# Designing a minibinder against an Ignavibacteria nucleotidyltransferase

A phenylalanine on a helix marks this site on a nucleotidyltransferase family protein from Ignavibacteria. Beside it lie a leucine, a methionine and a strand leading into an arginine-bearing loop.

Target sequence: MDKTEIQYLLKKNMHKLESMFGVTNIGLFGSYARDENNEQSDIDIVVEVMGADLFLMASLKNYLENIFQKKVDIVRLRKNMNNLLKKRIEQNALYVR

Starting binder, 88 residues: NLETLVKVFKTNVIDDPEEMVESVAQVVARLMNPDASPEEREFYESLADYLIDIVLPYVPPEKIEEIARRMGTPEARKLLEMIREAAQ

Predicted complex (target, then binder):
Amino acid sequence: MDKTEIQYLLKKNMHKLESMFGVTNIGLFGSYARDENNEQSDIDIVVEVMGADLFLMASLKNYLENIFQKKVDIVRLRKNMNNLLKKRIEQNALYVR
Amino acid sequence: NLETLVKVFKTNVIDDPEEMVESVAQVVARLMNPDASPEEREFYESLADYLIDIVLPYVPPEKIEEIARRMGTPEARKLLEMIREAAQ
């Protein structure tokens, strides 16, 4: 599983991501986006969603884990997020759409 | 499951006191649902208790009360009752 495959699967599922989970924007960041991943690396996904719904976010994580067959860390983009994390996202995120 | 919900909370919510209180209130709303099964009630109660334990080091009780009063919902009032009971 590489970044090209991840981006393809995100694009392929965008309709469902929007309709089922309220995703307005989604991207890949972290080690997979930098081609620095290994077998133990989680797939780091940044999303923009309407509101902070804990259960919806958990369902989205499970949905993507089933698609990728790997652990997924989902980070919701927000104004008051950790500055180091925000910077990592800004520097290397690969958004689809 | 419990592990997924807790990880999502810690990654996405823990840096905003208002979102923390609102998220726990969402769990409490599910606990208050009259159609929930006994197993679901036990799960949501356990989750709420666990998340409250995470929140209390980050948000003073007075701030939690302020946020809950602004929400003005039944689940926010129930959350305050649960916190008071835990303190006794």

All structures and binding outcomes here are computed, and none is backed by experiment. Residues belong to the binder unless marked as the target's.

## 1. E19L + L47I + L51R

E19 on helix 2 forms a salt bridge with target R76. On helix 3, L47 rests against target F55 and L51 grazes target L54. The predicted interface after these edits is far less stable. No reliable pose emerges; losing the salt bridge or placing charge near hydrophobic residues could be responsible.

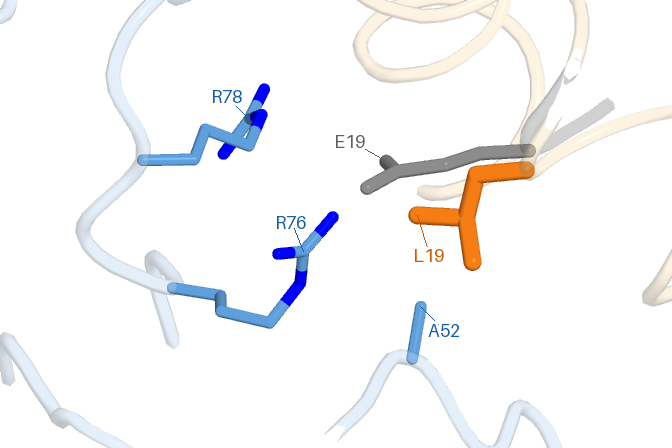
E19L overlaid on the earlier pose, with the old side chain gray, the new one orange and target A52, R76 and R78 blue. Each close-up shows one of several predicted models, with close polar atoms joined by dashes; the text goes by what most predictions agree on, which may be fewer bonds.

## 2. T4A + T11R + V55A

On helix 1, T4 touches target A58 and K61, and T11's backbone hydrogen-bonds to target R78. V55 has no lasting contact. The computed verdict is stabilizing, and this candidate becomes the running best. A4 keeps both contacts, while R11 lies against target V75 and takes over K7's salt bridge with target D73. That pairing may help, but no edit is isolated.

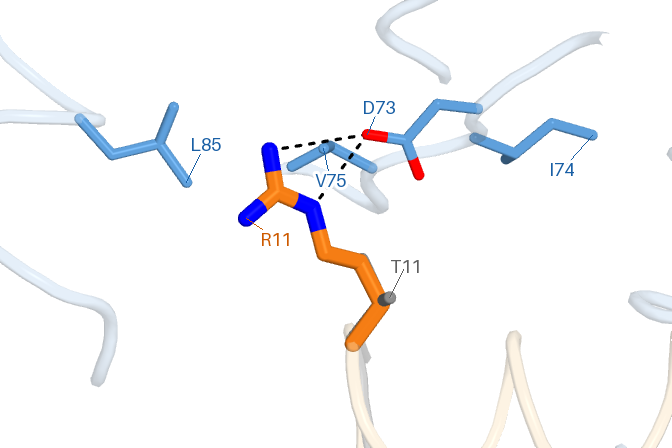
T11R beside target D73, I74, V75 and L85.

## 3. K7S + M32Q

K7 leans on target K61, while M32 is off the interface. According to the prediction, this variant binds about as well as the running best, which stays. S7 still touches target K61, suggesting that lysine is dispensable here.

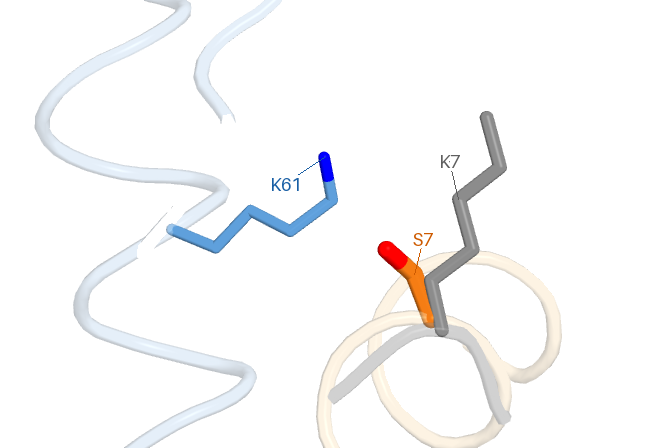
K7S beside target K61.

## 4. N1M + S23F + P61A

N1 brushes target N62, S23 on helix 2 meets target L54, and P61 makes no contact. For binding, the combination is predicted to be detrimental. F23 adds target A52, M1 makes only glancing contacts, and F9 leaves target L54. These shifts do not clearly explain the decline.

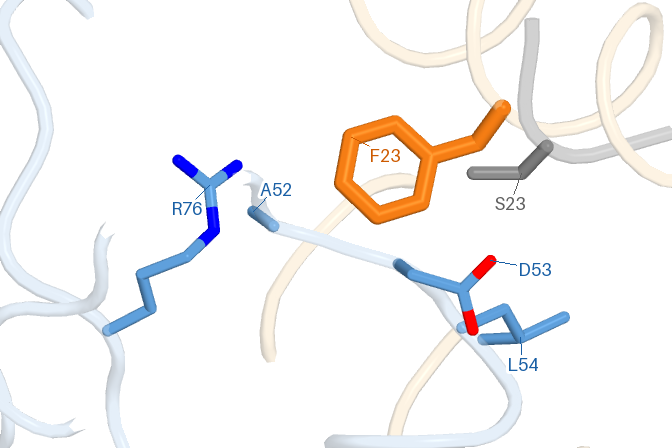
S23F beside target A52, D53, L54 and R76.

## 5. V13E + V27Y + R30L

V27 and R30 on helix 2 both press against target F55; V13 has no steady partner. Versus the running best, this variant is expected to be much the weaker binder. It cannot be placed reliably, perhaps because tyrosine crowds target F55.

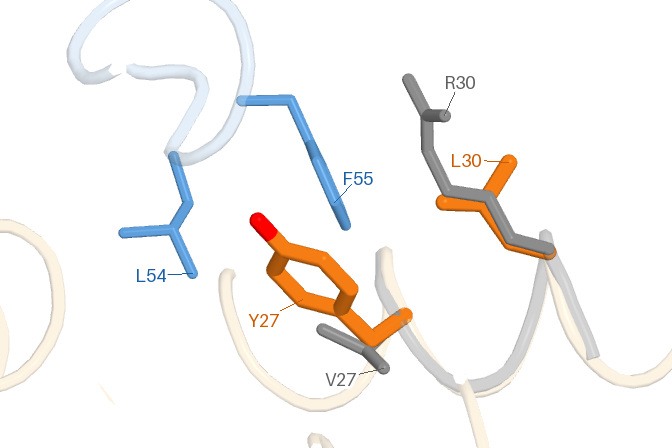
V27Y + R30L overlaid on the earlier pose, near target L54 and F55.

## 6. A4W + S23M

A4 sits against target A58 and K61, and S23 against target L54. What these edits produce is far weaker predicted binding. M23 keeps its partner and W4 adds target M57, D73 and I74, but N12 loses its hydrogen bond to the target I74 backbone. The bulky indole may displace helix 1.

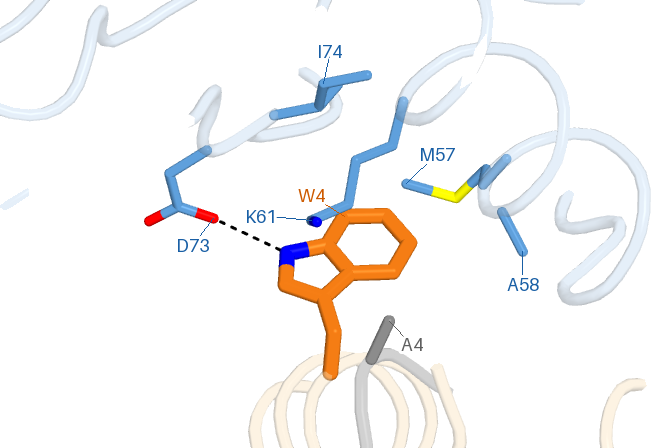
A4W near target M57, A58, K61, D73 and I74, with the old binder overlaid on the new pose.

## 7. K7F + R11I + Q26F

K7 touches target K61, R11 pairs with target D73, and Q26 on helix 2 hydrogen-bonds to the backbone of target A52 and L54. The modelled interface becomes far less stable. No dependable pose remains, plausibly because hydrophobic side chains cannot replace those polar bonds.

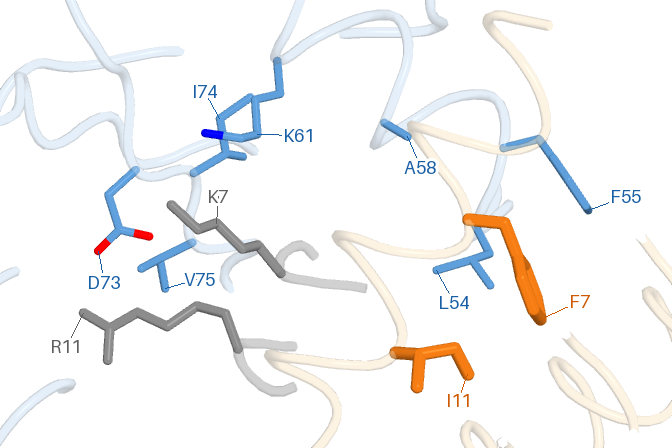
K7F + R11I overlaid on the earlier pose, near target K61, D73 and V75.

## 8. A4T + A86K

A4 contacts target A58 and K61; A86 on helix 5 is outside the interface. The computed verdict is roughly neutral, and the running best stands. T4 keeps the same partners, so either small residue seems to fit.

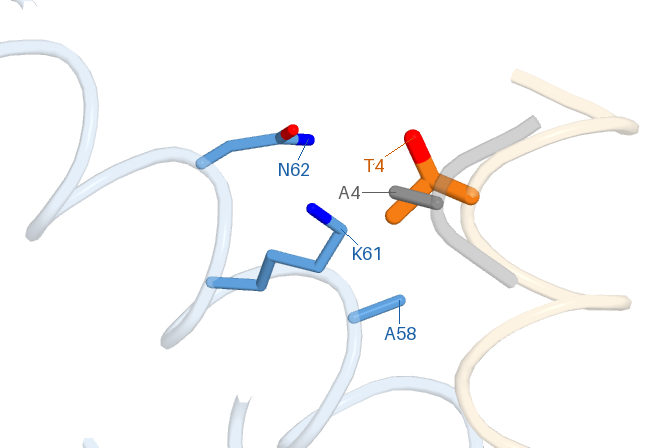
A4T beside target A58, K61 and N62.

## 9. L2M + K7S + P61A

Of these positions, only K7 meets the target, at its K61. The prediction has this variant binding much like the running best, so it is not adopted. S7 retains the contact. Q26 loses its bond to target L54 but keeps the one to target A52, which may suffice.

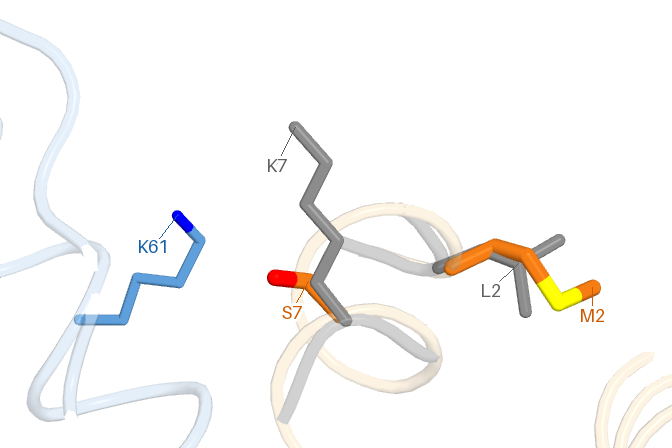
L2M + K7S with target K61.

## 10. N1S + R11T

N1 skims target N62, and R11 engages target D73 and V75. For predicted binding, the pair is about neutral and is not kept. T11 makes only faint contacts, but K7 recovers its salt bridge with target D73, possibly compensating.

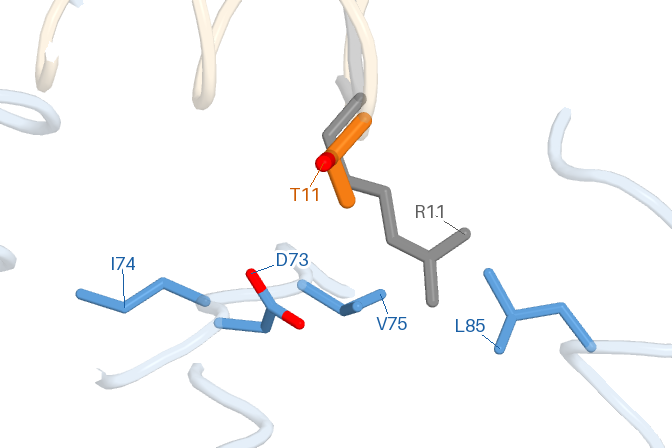
R11T beside target D73, I74, V75 and L85.

## 11. E22R + S23F

On helix 2, E22 has no steady contact and S23 touches target L54. This variant is predicted to be the stronger binder and becomes the running best. R22 rests on target A52, despite the like charge of target R76, and F23 spans target L54 and M57. R11 switches to target D44, and D15 trades target R78 for target N82.

The aromatic ring plausibly suits this hydrophobic patch. However, candidate 4 also carries F23, without reaching target M57, so any benefit seems to depend on the accompanying edits.

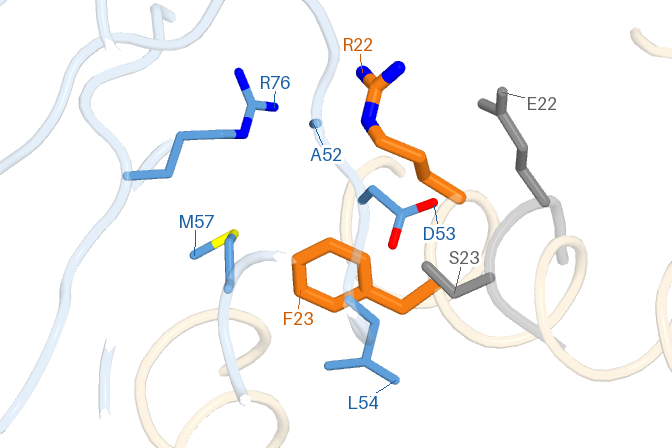
E22R + S23F beside target A52, D53, L54, M57 and R76.

## 12. N1E + E19D + L47A

E19 forms salt bridges with target R76 and R78, N1 grazes target N62, and L47 now lacks a steady contact. The edits produce weaker computed binding. D19 keeps both bridges but stops lying against target R78, and F23 loses target M57. Side-chain length may therefore matter alongside charge.

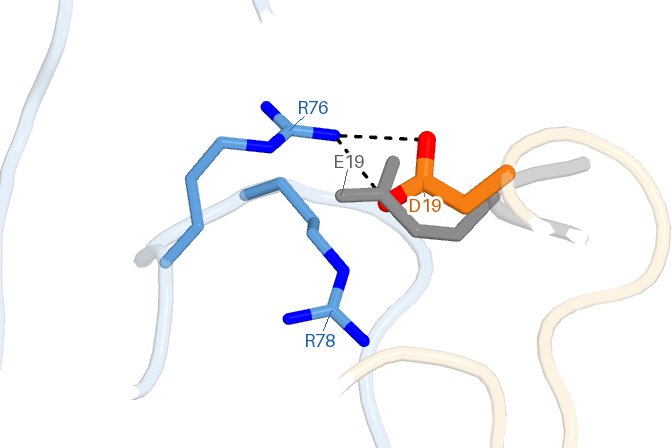
E19D beside target R76 and R78.

## 13. F9Y + E19Q + Q26R

F9 touches target L54, E19 pairs with target R76 and R78, and Q26 bonds to the target backbone. The interface after these edits is predicted to be much less stable. No trustworthy pose is found. Removing an acid and adding a base probably suits this arginine-rich site poorly.

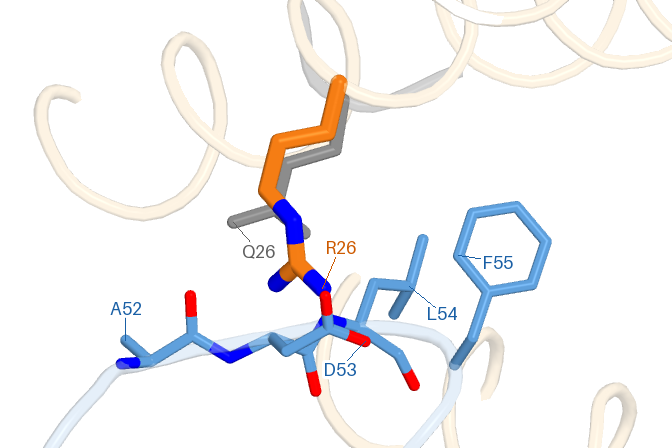
Q26R overlaid on the earlier pose, near target A52, D53, L54 and F55.

## 14. N12Q + D16N + E19Y

N12 hydrogen-bonds to the strand backbone at target I74 and R76. Loop residue D16 pairs with target R78, and E19 with target R76 and R78. The computed verdict is strongly destabilizing. The pose is uncertain, but both acids are gone, and the longer glutamine may misalign the backbone bonds.

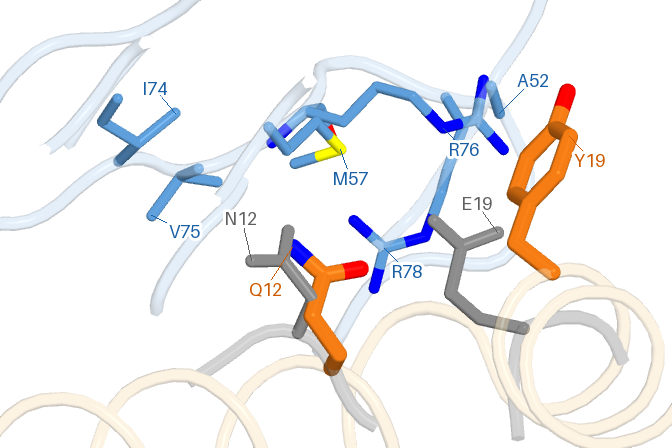
N12Q + E19Y overlaid on the earlier pose, near target I74, V75, R76 and R78.

## 15. V13D + F23M

V13 just reaches target R78, while F23 covers target L54 and M57. According to the prediction, this variant binds worse than the running best. D13 gains a salt bridge with target R76, and M23 exchanges target M57 for target A52. Lost aromatic packing may outweigh the new bridge.

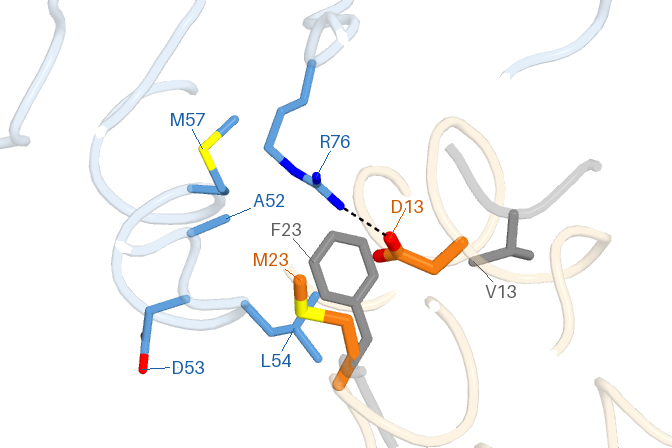
V13D + F23M beside target A52, L54, M57 and R76.

## 16. R11L + R22F + F23Y

R11 pairs with target D44, R22 touches target A52, and F23 meets target L54 and M57. For modelled binding, the set is detrimental. L11 contacts target D73 and V75 without a salt bridge, F22 adds packing against target R76, and Y23 swaps target M57 for target D53. V27 also leaves target F55, so poorer hydrophobic coverage may contribute.

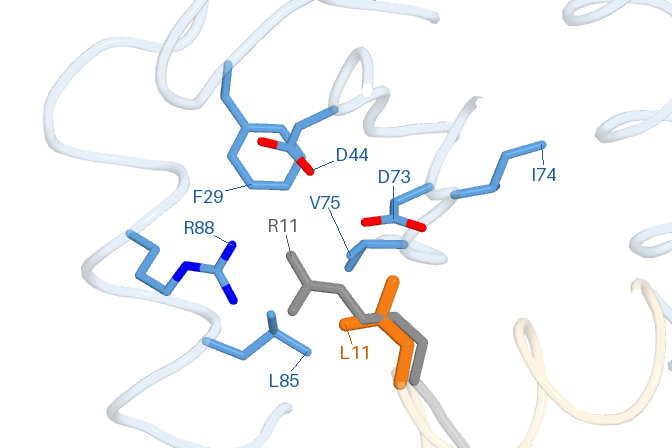
R11L beside target D44, D73, V75 and R88.

## 17. D16E + R22H

D16 pairs with target R78 and touches target N80; R22 rests on target A52. Versus the running best, this variant is predicted to be far the weaker binder. E16 keeps only target N80, and H22 has no lasting contact. The longer acid may be poorly positioned for target R78, though either edit could be responsible.

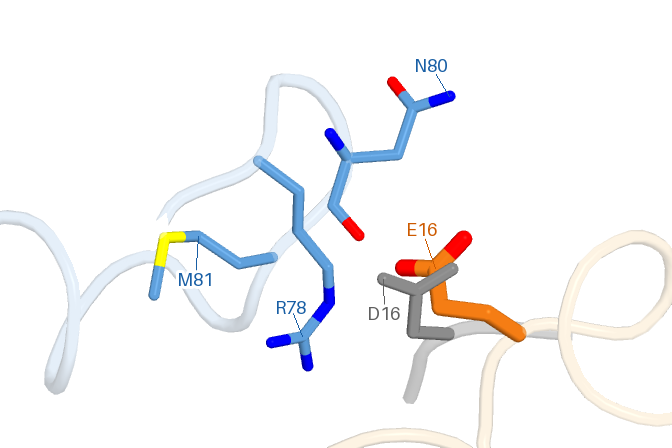
D16E beside target R78, N80 and M81.

## 18. A4L + Q26H

A4 touches target K61, and Q26 bonds to the backbone of target A52 and L54. What the pair produces is much weaker predicted binding. L4 adds target A58, while H26 lies against target D53 and F55 without either hydrogen bond. Those lost bonds are a likely cause, as is bulk at position 4, echoing candidate 6.

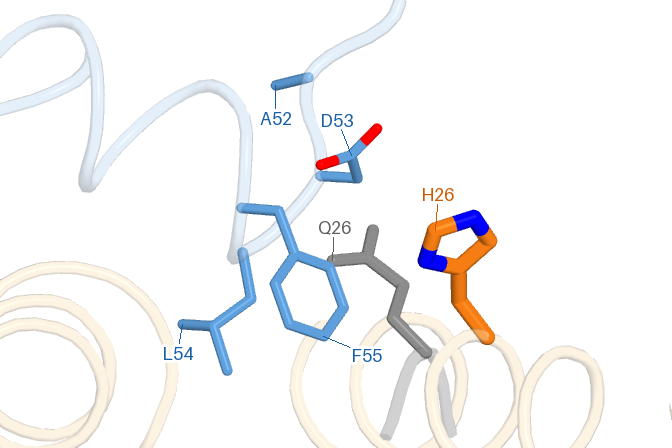
Q26H beside target A52, D53, L54 and F55.

## The final design and what the target wants

The overall best is candidate 11, carrying T4A + T11R + E22R + S23F + V55A. Its interface is confidently modelled, and it is predicted to bind far better than the starting design.

Final sequence: NLEALVKVFKRNVIDDPEEMVRFVAQVVARLMNPDASPEEREFYESLADYLIDIALPYVPPEKIEEIARRMGTPEARKLLEMIREAAQ

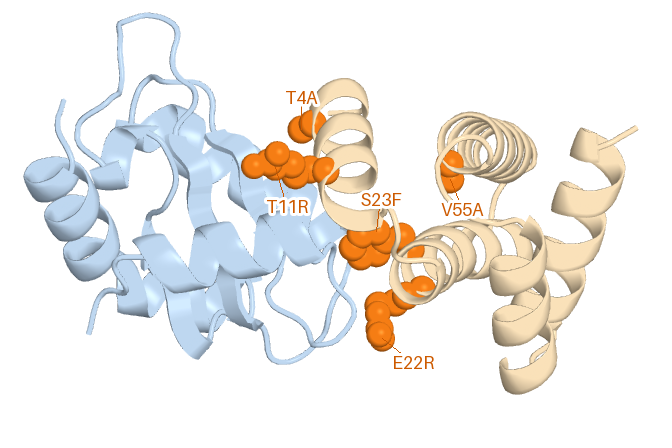
The final complex, with the target pale blue, the binder pale orange and side chains that differ from the start as orange spheres.

The predictions favor hydrophobic cover for target L54, F55 and M57. L5, V8, F9, F23 and V27 supply it, with R30 and Y44 also lying against target F55. Phenylalanine at position 23 is favored when accompanied by R22.

They also favor keeping the amides N12 and Q26, which bond to the target backbone, and the acids D16 and E19, which face target R78 and, for E19, target R76. Position 4 suits alanine or threonine. Position 7 tolerates serine, and position 11 tolerates threonine when K7 can pair with target D73.

The changes to avoid appear to be bulk at positions 4 and 27, replacement of either amide, and altered charge or length in either acid. Extra contacts alone do not ensure better predicted binding. Since every candidate combines edits, these preferences for single positions remain inferences.